Engineer: The target is a probable phosphoglycerate mutase from Arthrobacter: MRLFLVRHGQTPSNLLRALDTGRPGPGLTDLGLEQARALVERLSAEHLDAVYASPLLRAQLTAGPLSQARNLTATVLEGLEEIGAGALEMLNDDDSCASYGAHVIAWGLGDSLSRIEGAEDHTTFFRRFDAAVDQMARTHGPDSSVLAVSHGAAIRCWTAARVQHDGAFDVRLPLANTGIVAVEGTPGSWRLHGLL

The starting binder is this nanobody: EVQLVESGGGLVKPGGSLRLSCAASGFTVSTYLNAWFRQAPGKEREFVSAINIKGGTLYADSVKGRFTISRDNAKNSLYLQMNSLRAEDTAVYYCAAKDVTGGGRSKYYWGQGTLVTVSS

Predicted structure:
């Protein structure tokens, strides 16, 4: 299958540089709504069999324009949520942001011992995100194309840990709002298709 | 049961000041993320300010330098000092709290709100 993992559009918390990871989360800025609408044209050459979104509001709002244009109903899928910030929640100082960033990179590179106080551990995150990806793959089969709106840290971390990329993917680099990681394959055998 | 009760709203002239209070019960304010949100007529609820369990603070750009969030652990209360008030600050102000241990599953608990009107 081909799977498009999309980071949600810009939010007010992104403008504040806040580590905002809880439910339901903020909606989108005016720019975030424009980014969501732009996905329609940016993916105009791509066939989609289904659209999924994280339970967080910003992800559902980002999926809306594309799902409407394709006459699809976006399915809310548990497990696609952002990596929890725990004790760093809603902080925006340089040290807190650097600690969260280093934590995400550590998990993506296989350091399962990295922890943020009050947040989910490595096992819990990968179990839920893997389960969500596996469910999409089982539901739609190997010849399908599926899009899921998720979150910057979760997409980067999962891609670094689960996708063969031959050095074309760098977990240290940020994923832009509505940035897309495209992968191909099946559970246990994902390859990087592109960065859009 | 988590409960939040706001007070201190009212009518104030432009350039004036108000101090909002939020009395918390059912949890200790220092162990939760605490925040203020506001909702103007016909608009969506928007973020104003937060104070984290580590005491770090965050402000929306529209209020930075004019508003100050604080908490008093002895009184189990959250405050919002609002200075240099403008007509656009007119809204219902909500106290909110979130248990940060749930990751993406954590939700805000909300007070009932207090009305602030800034008018000549």
């Amino acid at each position: 299958m081909r799977l498009f993992l999309v980071r949600h559009g810009q939010t007010p918390s992104n403008l504040l540089r806040a580590l905002d990871t809880g439910r339901p989360g903020p909606g989108l800025t005016d720019l975030g709504l424009e980014q969501a609408r732009a996905l329609v044209e940016r993916l105009s050459a791509e066939h989609l069999d289904a659209v999924y979104a994280s339970p967080l509001l910003r992800a559902q709002l980002t999926a809306g324009p594309l799902s409407q244009a394709r006459n699809l109903t976006a399915t809310v899928l548990e497990g696609l949520e952002e990596i929890g910030a725990g004790a760093l929640e809603m902080l925006n100082d340089d040290d807190s942001c650097a600690s969260y960033g280093a934590h995400v990179i550590a998990w993506g590179l296989g350091d399962s011992l990295s922890r943020i106080e009050g947040a989910e551990d490595h096992t819990t995150f990968f179990r839920r995100f893997d389960a969500a990806v596996d469910q999409m793959a089982r539901t739609h089969g190997p010849d399908s194309s599926v899009l899921a709106v998720s979150h910057g840290a979760a997409i980067r971390c999962w891609t670094a840990a689960r996708v063969q990329h031959d050095g074309a993917f760098d977990v240290r680099l940020p994923l832009a709002n509505t940035g897309i990681v495209a992968v191909e394959g099946t559970p246990g055998s994902w390859r990087l298709h592109g960065l859009l | 049961e988590v409960q939040l009760v706001e007070s201190g709203g009212g009518l104030v002239k432009p350039g004036g000041s108000l101090r909002l209070s939020c009395a918390a019960s059912g949890f200790t304010v220092s162990t939760y993320l605490n925040a203020w949100f506001r909702q103007a007529p016909g608009k969506e609820r928007e973020f104003v300010s937060a104070i984290n369990i580590k005491g770090g603070t965050l402000y929306a750009d529209s209020v930075k330098g004019r508003f100050t969030i604080s908490r008093d652990n002895a009184k189990n209360s959250l405050y919002l000092q609002m200075n240099s008030l403008r007509a656009e600050d007119t809204a219902v102000y909500y106290c909110a709290a979130k248990d940060v241990t749930g990751g993406g599953r954590s939700k805000y608990y909300w007070g009932q709100g207090t009305l602030v009107t800034v008018s000549s």

Analyst: All structures and binding outcomes here are computed predictions, not measurements.

Engineer: Which direction does affinity move with G56->L, in the binder's CDR2?

Analyst: Sharply downward, by prediction. Glycine only grazes target L91, and with leucine the complex cannot be placed confidently. The loop may need glycine's small size or flexibility.

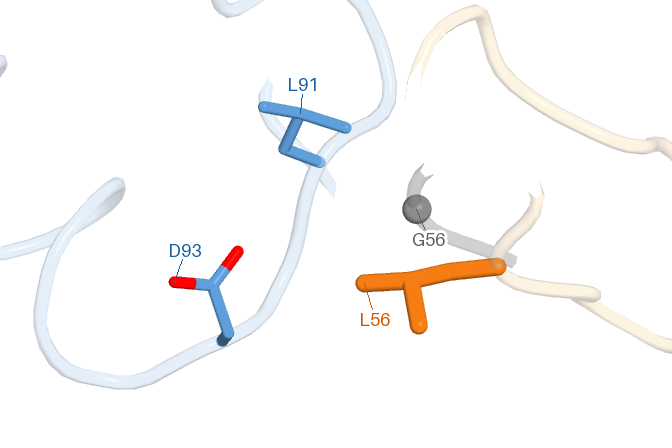
G56->L near target L91 and D93, with the old side chain gray, the new one orange and target residues blue. These views use one predicted model apiece and draw its polar contacts as dashes; a bond that most other predictions lack is treated as absent in the text.

Engineer: What happens to binding with L58->N, also in CDR2?

Analyst: It is predicted to fall steeply. Leucine rests against target L16, M90 and N92, while asparagine yields no reliable arrangement. A polar amide probably suits this largely hydrophobic patch poorly.

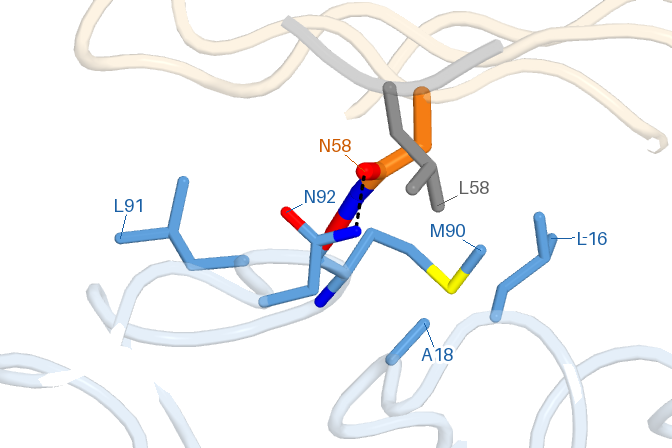
L58->N with target L16, M90 and N92.

Engineer: Tighter or looser after K98->R, in CDR3?

Analyst: Much tighter, as modelled, so this becomes the baseline. Both side chains lie against target E89 and form a salt bridge with it, so the contacts alone don't explain the gain. Arginine's broad guanidinium group may meet the carboxylate more favorably.

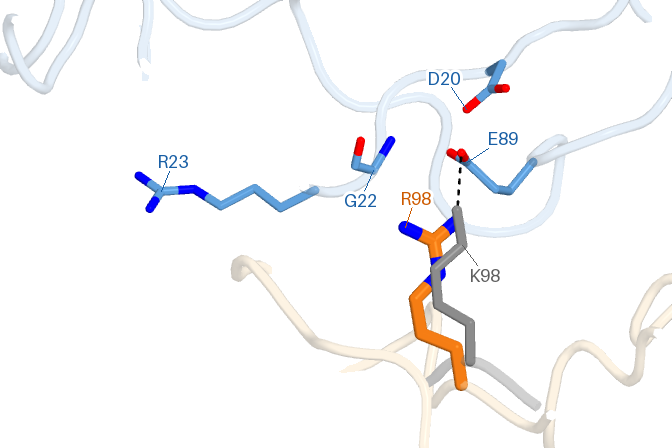
K98->R with target D20, G22, R23 and E89.

Engineer: Which way does affinity go with V100->S, in CDR3?

Analyst: Far down, in the prediction. Valine sits against target G86 and E89, whereas serine only brushes target G86 and G118. New salt bridges, from binder K54 to target E117 and binder R98 to target D20, apparently cannot replace that nonpolar packing.

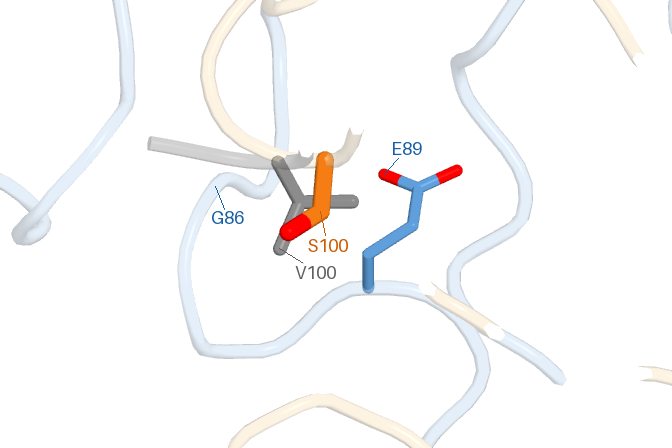
V100->S with target G86 and E89.

Engineer: What does the CDR3 mutation R105->S do to binding?

Analyst: Predicted binding drops sharply. Arginine lies near the positively charged target R23 and R128, and serine makes no lasting contact. Removing a like charge would ordinarily help, so these contacts leave the loss unexplained.

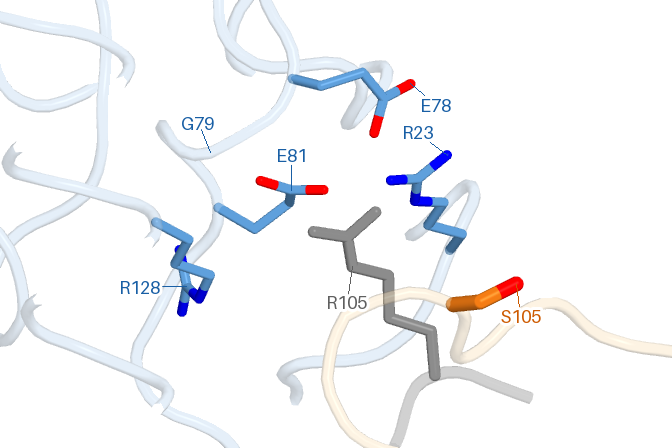
R105->S with target R23, E78, E81 and R128.

Engineer: Is binding tighter or looser with N52->H, in CDR2?

Analyst: Much looser, by prediction. Asparagine hydrogen-bonds to the backbone of target A87 and E89 and leans on target L91. Histidine gives no dependable pose, perhaps because its ring cannot reproduce the amide's bonding geometry.

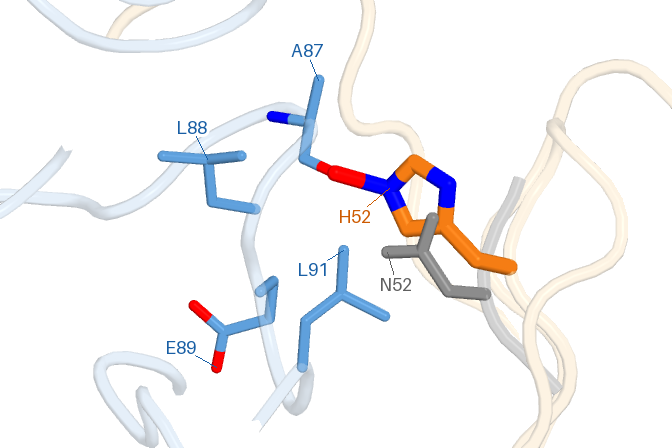
N52->H with target A87, E89 and L91.

Engineer: Where does affinity head with S106->Y, in CDR3?

Analyst: Steeply downward, as computed. In this baseline serine just grazes target R23, and with tyrosine the binder's placement is uncertain. There may be too little room for an aromatic ring.

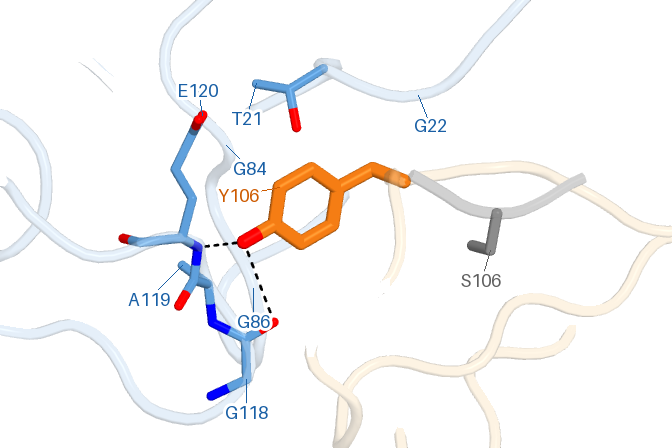
S106->Y with target G22, G86, G118 and E120.

Engineer: What happens in the G56->M variant, back in CDR2?

Analyst: Expected binding falls a long way. Where glycine brushes target L91, methionine reaches target D93. Binder L58 gains packing against target L16 but loses target N92, and binder N52 loses its hydrogen bond to target A87. Together with the leucine result, this suggests that bulk here unsettles the loop.

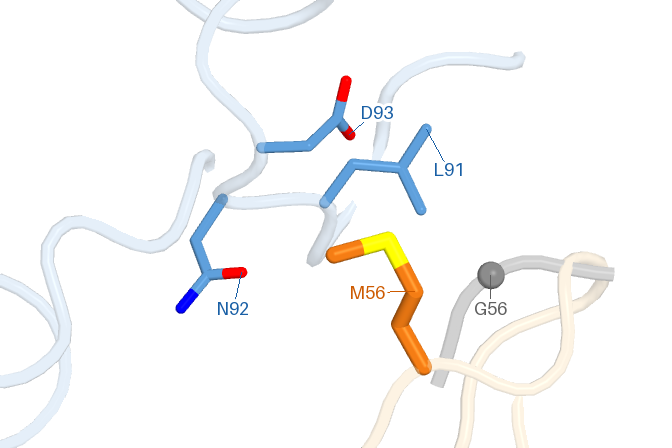
G56->M with target L91, N92 and D93.

Engineer: Tighter or looser after A50->G, in CDR2?

Analyst: Far looser, in the model. Alanine lightly touches target M90, and glycine keeps no stable contact. That small change hardly explains the loss, though the methyl group may also support the binder's own structure.

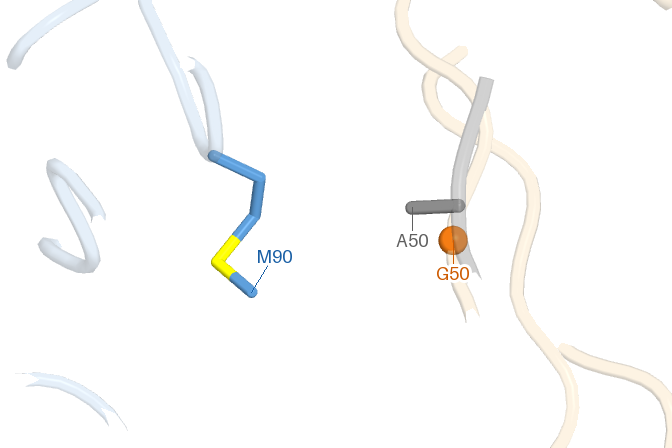
A50->G with target M90.

Engineer: Which direction does R98->T, in CDR3, take affinity?

Analyst: Sharply down, by prediction. Threonine loses the packing and salt bridge with target E89 and finds no steady partner. Binder Y108 gains packing against target G22 and a backbone hydrogen bond with target R23, without making up the difference. Reaching E89 seems to require a long, positive side chain.

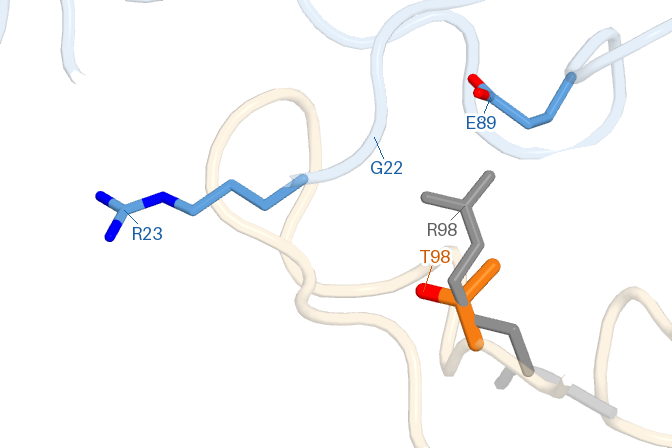
R98->T with target G22, R23 and E89.

Engineer: What becomes of binding with T101->Y, in CDR3?

Analyst: It is predicted to decline. Threonine rests on target G118; tyrosine keeps that contact and adds packing and a hydrogen bond with target E117. The added contacts don't account for the decline.

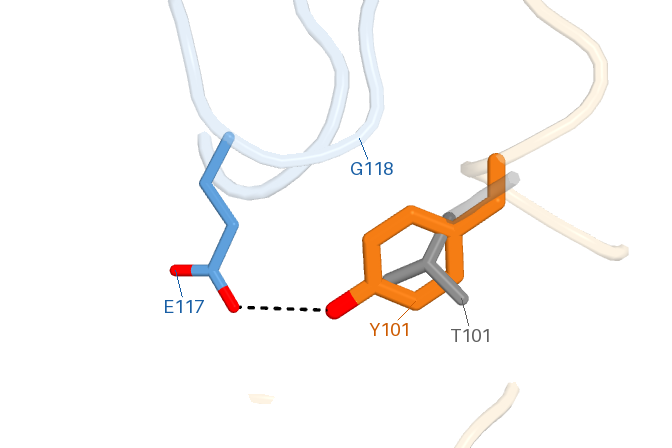
T101->Y with target E117 and G118.

Engineer: Does Y59->V, in CDR2, tighten or loosen binding?

Analyst: It greatly loosens modelled binding. Both residues merely skim target L16, so the contacts offer no explanation. Tyrosine might help hold neighboring binder residues in place.

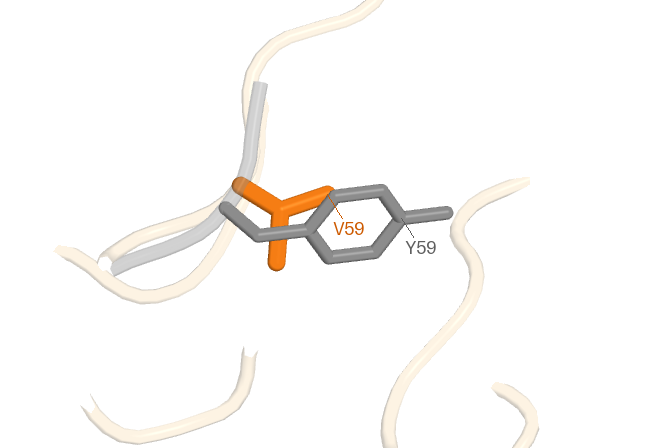
Y59->V, with no target residue close enough to be drawn.

Engineer: Which way does affinity move with K107->S, in CDR3?

Analyst: Upward, by prediction, and the baseline now carries K98->R/K107->S. Lysine has no consistent target contact, while serine lightly touches target R23. So faint a contact explains little, but removing a positive charge near that arginine may ease repulsion.

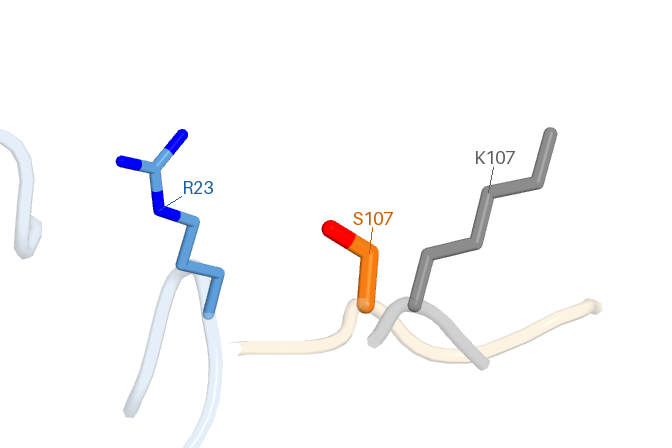
K107->S with target R23.

Engineer: What happens to binding with R105->L, in the same loop?

Analyst: It is expected to drop steeply. In this baseline arginine, though still near target R23 and R128, forms salt bridges with target E78 and E81 and lies against E81. Leucine only grazes target R23 and E81. Attraction to the glutamates may outweigh the nearby repulsion, which would also fit the serine result.

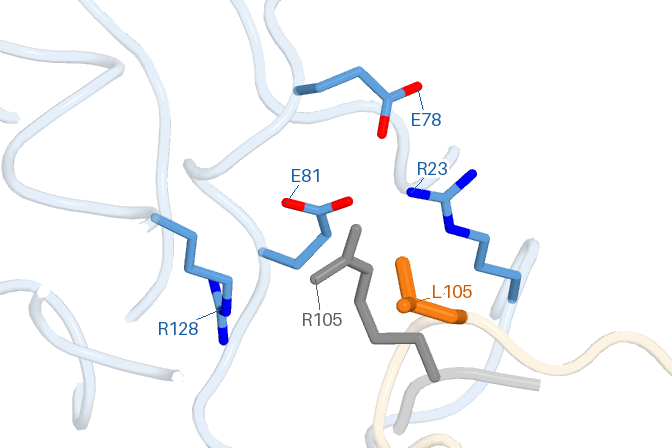
R105->L with target R23, E78, E81 and R128.

Engineer: Tighter or looser after L33->I, in CDR1?

Analyst: Much looser, as computed. Leucine packs against target M90, but isoleucine meets target E89 instead. Binder R98 gains contact with target G22, while binder R105 loses its packing against target E81. Branching closer to the backbone probably spoils the hydrophobic fit with methionine.

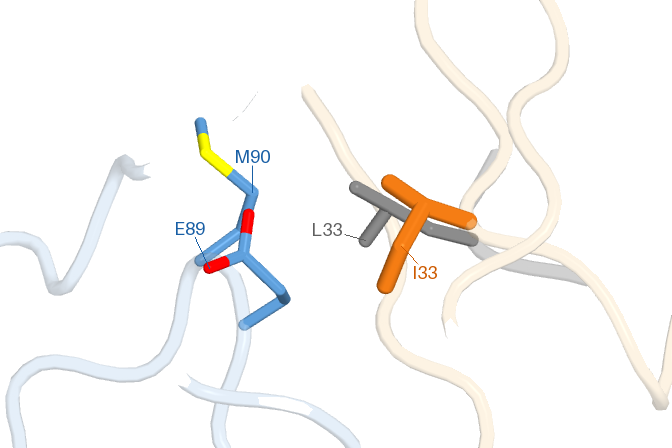
L33->I with target E89 and M90.

Engineer: Where does affinity go with K54->D, in CDR2?

Analyst: Far down, in the prediction. Lysine lies along target A87, whereas aspartate only brushes target A87 and L91. Binder N52 loses packing against target L91, binder R105 loses packing against target E81, and binder G103 loses its backbone hydrogen bond with target G118. New contacts from binder L33 to target E89 and binder D61 to target L16 don't compensate. A short, negative side chain plausibly suits this glutamate-rich surface poorly.

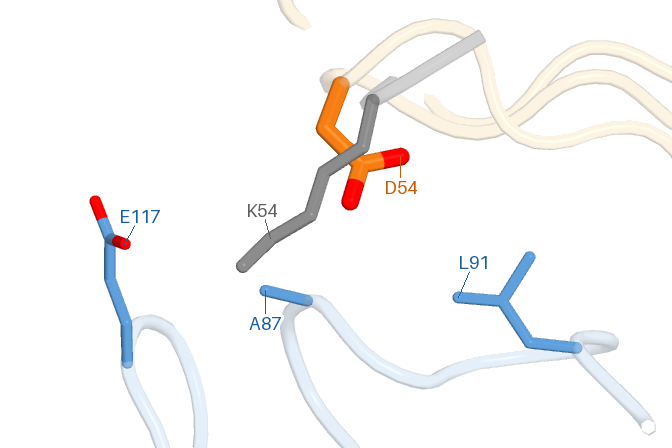
K54->D with target A87, L91 and E117.

Engineer: What does G104->P, in CDR3, do to binding?

Analyst: Predicted binding goes down. A faint contact with target G118 gives way to one with target E120. Binder G103 loses its backbone hydrogen bond with target G118, and binder K54 no longer packs against target A87. Proline's rigid ring may bend the loop away from its preferred shape.

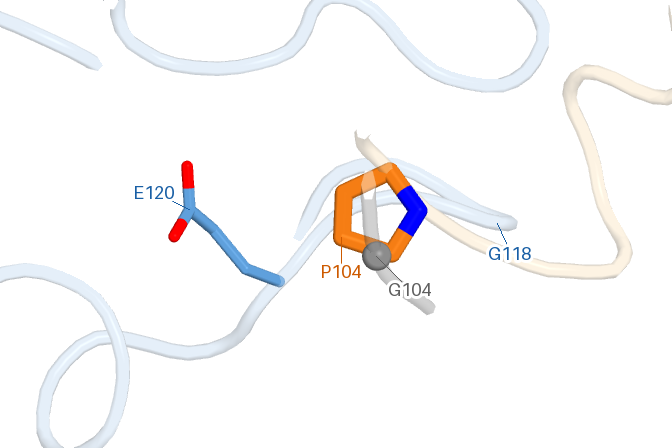
G104->P with target G118 and E120.

Engineer: Is binding tighter or looser with I53->W, in CDR2?

Analyst: Far looser, as modelled. Tryptophan keeps isoleucine's contact with target A87 and adds target E117, and binder R98 gains target G22. However, binder N52 loses its hydrogen bond to the target E89 backbone, and binder R105 its packing against target E81. The large ring may shift the binder enough to disturb both.

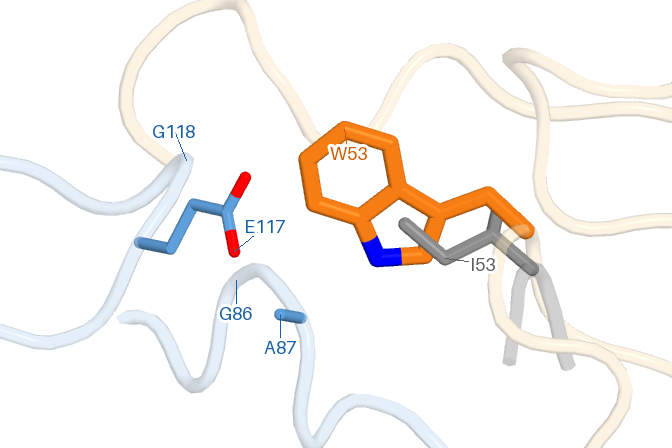
I53->W with target G86, A87, E117 and G118.

Engineer: Which design ranks highest overall?

Analyst: The K98->R/K107->S variant, predicted to bind far better than the start: EVQLVESGGGLVKPGGSLRLSCAASGFTVSTYLNAWFRQAPGKEREFVSAINIKGGTLYADSVKGRFTISRDNAKNSLYLQMNSLRAEDTAVYYCAARDVTGGGRSSYYWGQGTLVTVSS

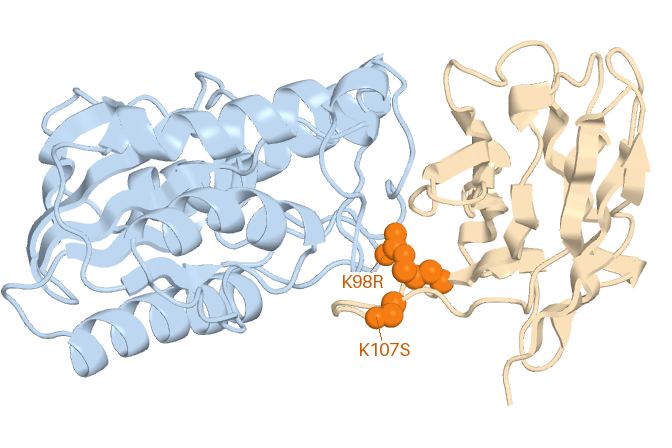
The whole final complex, with the target pale blue, the binder pale orange and the side chains of K98->R/K107->S as orange spheres.

Engineer: What does this target want from a binder?

Analyst: The predictions favor a close fit along the target loop from G86 to N92. Hydrophobic binder residues L33, F47 and L58 cover target M90, with F47 and L58 also meeting target L16. Binder I53 and K54 rest on target A87, and binder V100 supplies nonpolar packing against target G86 and E89. The amide of binder N52 hydrogen-bonds to that loop's backbone, while binder G103 and S106 pair backbone to backbone with target G118 and R23, respectively.

Positive charge is favored where it has an acidic partner: arginine at binder position 98 for target E89, and at 105 for target E78 and E81. At binder position 107, where lysine has no partner, small, neutral serine is preferred.

In the binder, the predictions argue against added bulk at 53, 56, 101 and 106, small polar replacements at 58 and 100, histidine at 52, aspartate at 54 and proline at 104. They also favor keeping leucine over its isomer at 33, and retaining A50 and Y59 despite their faint contact with the target.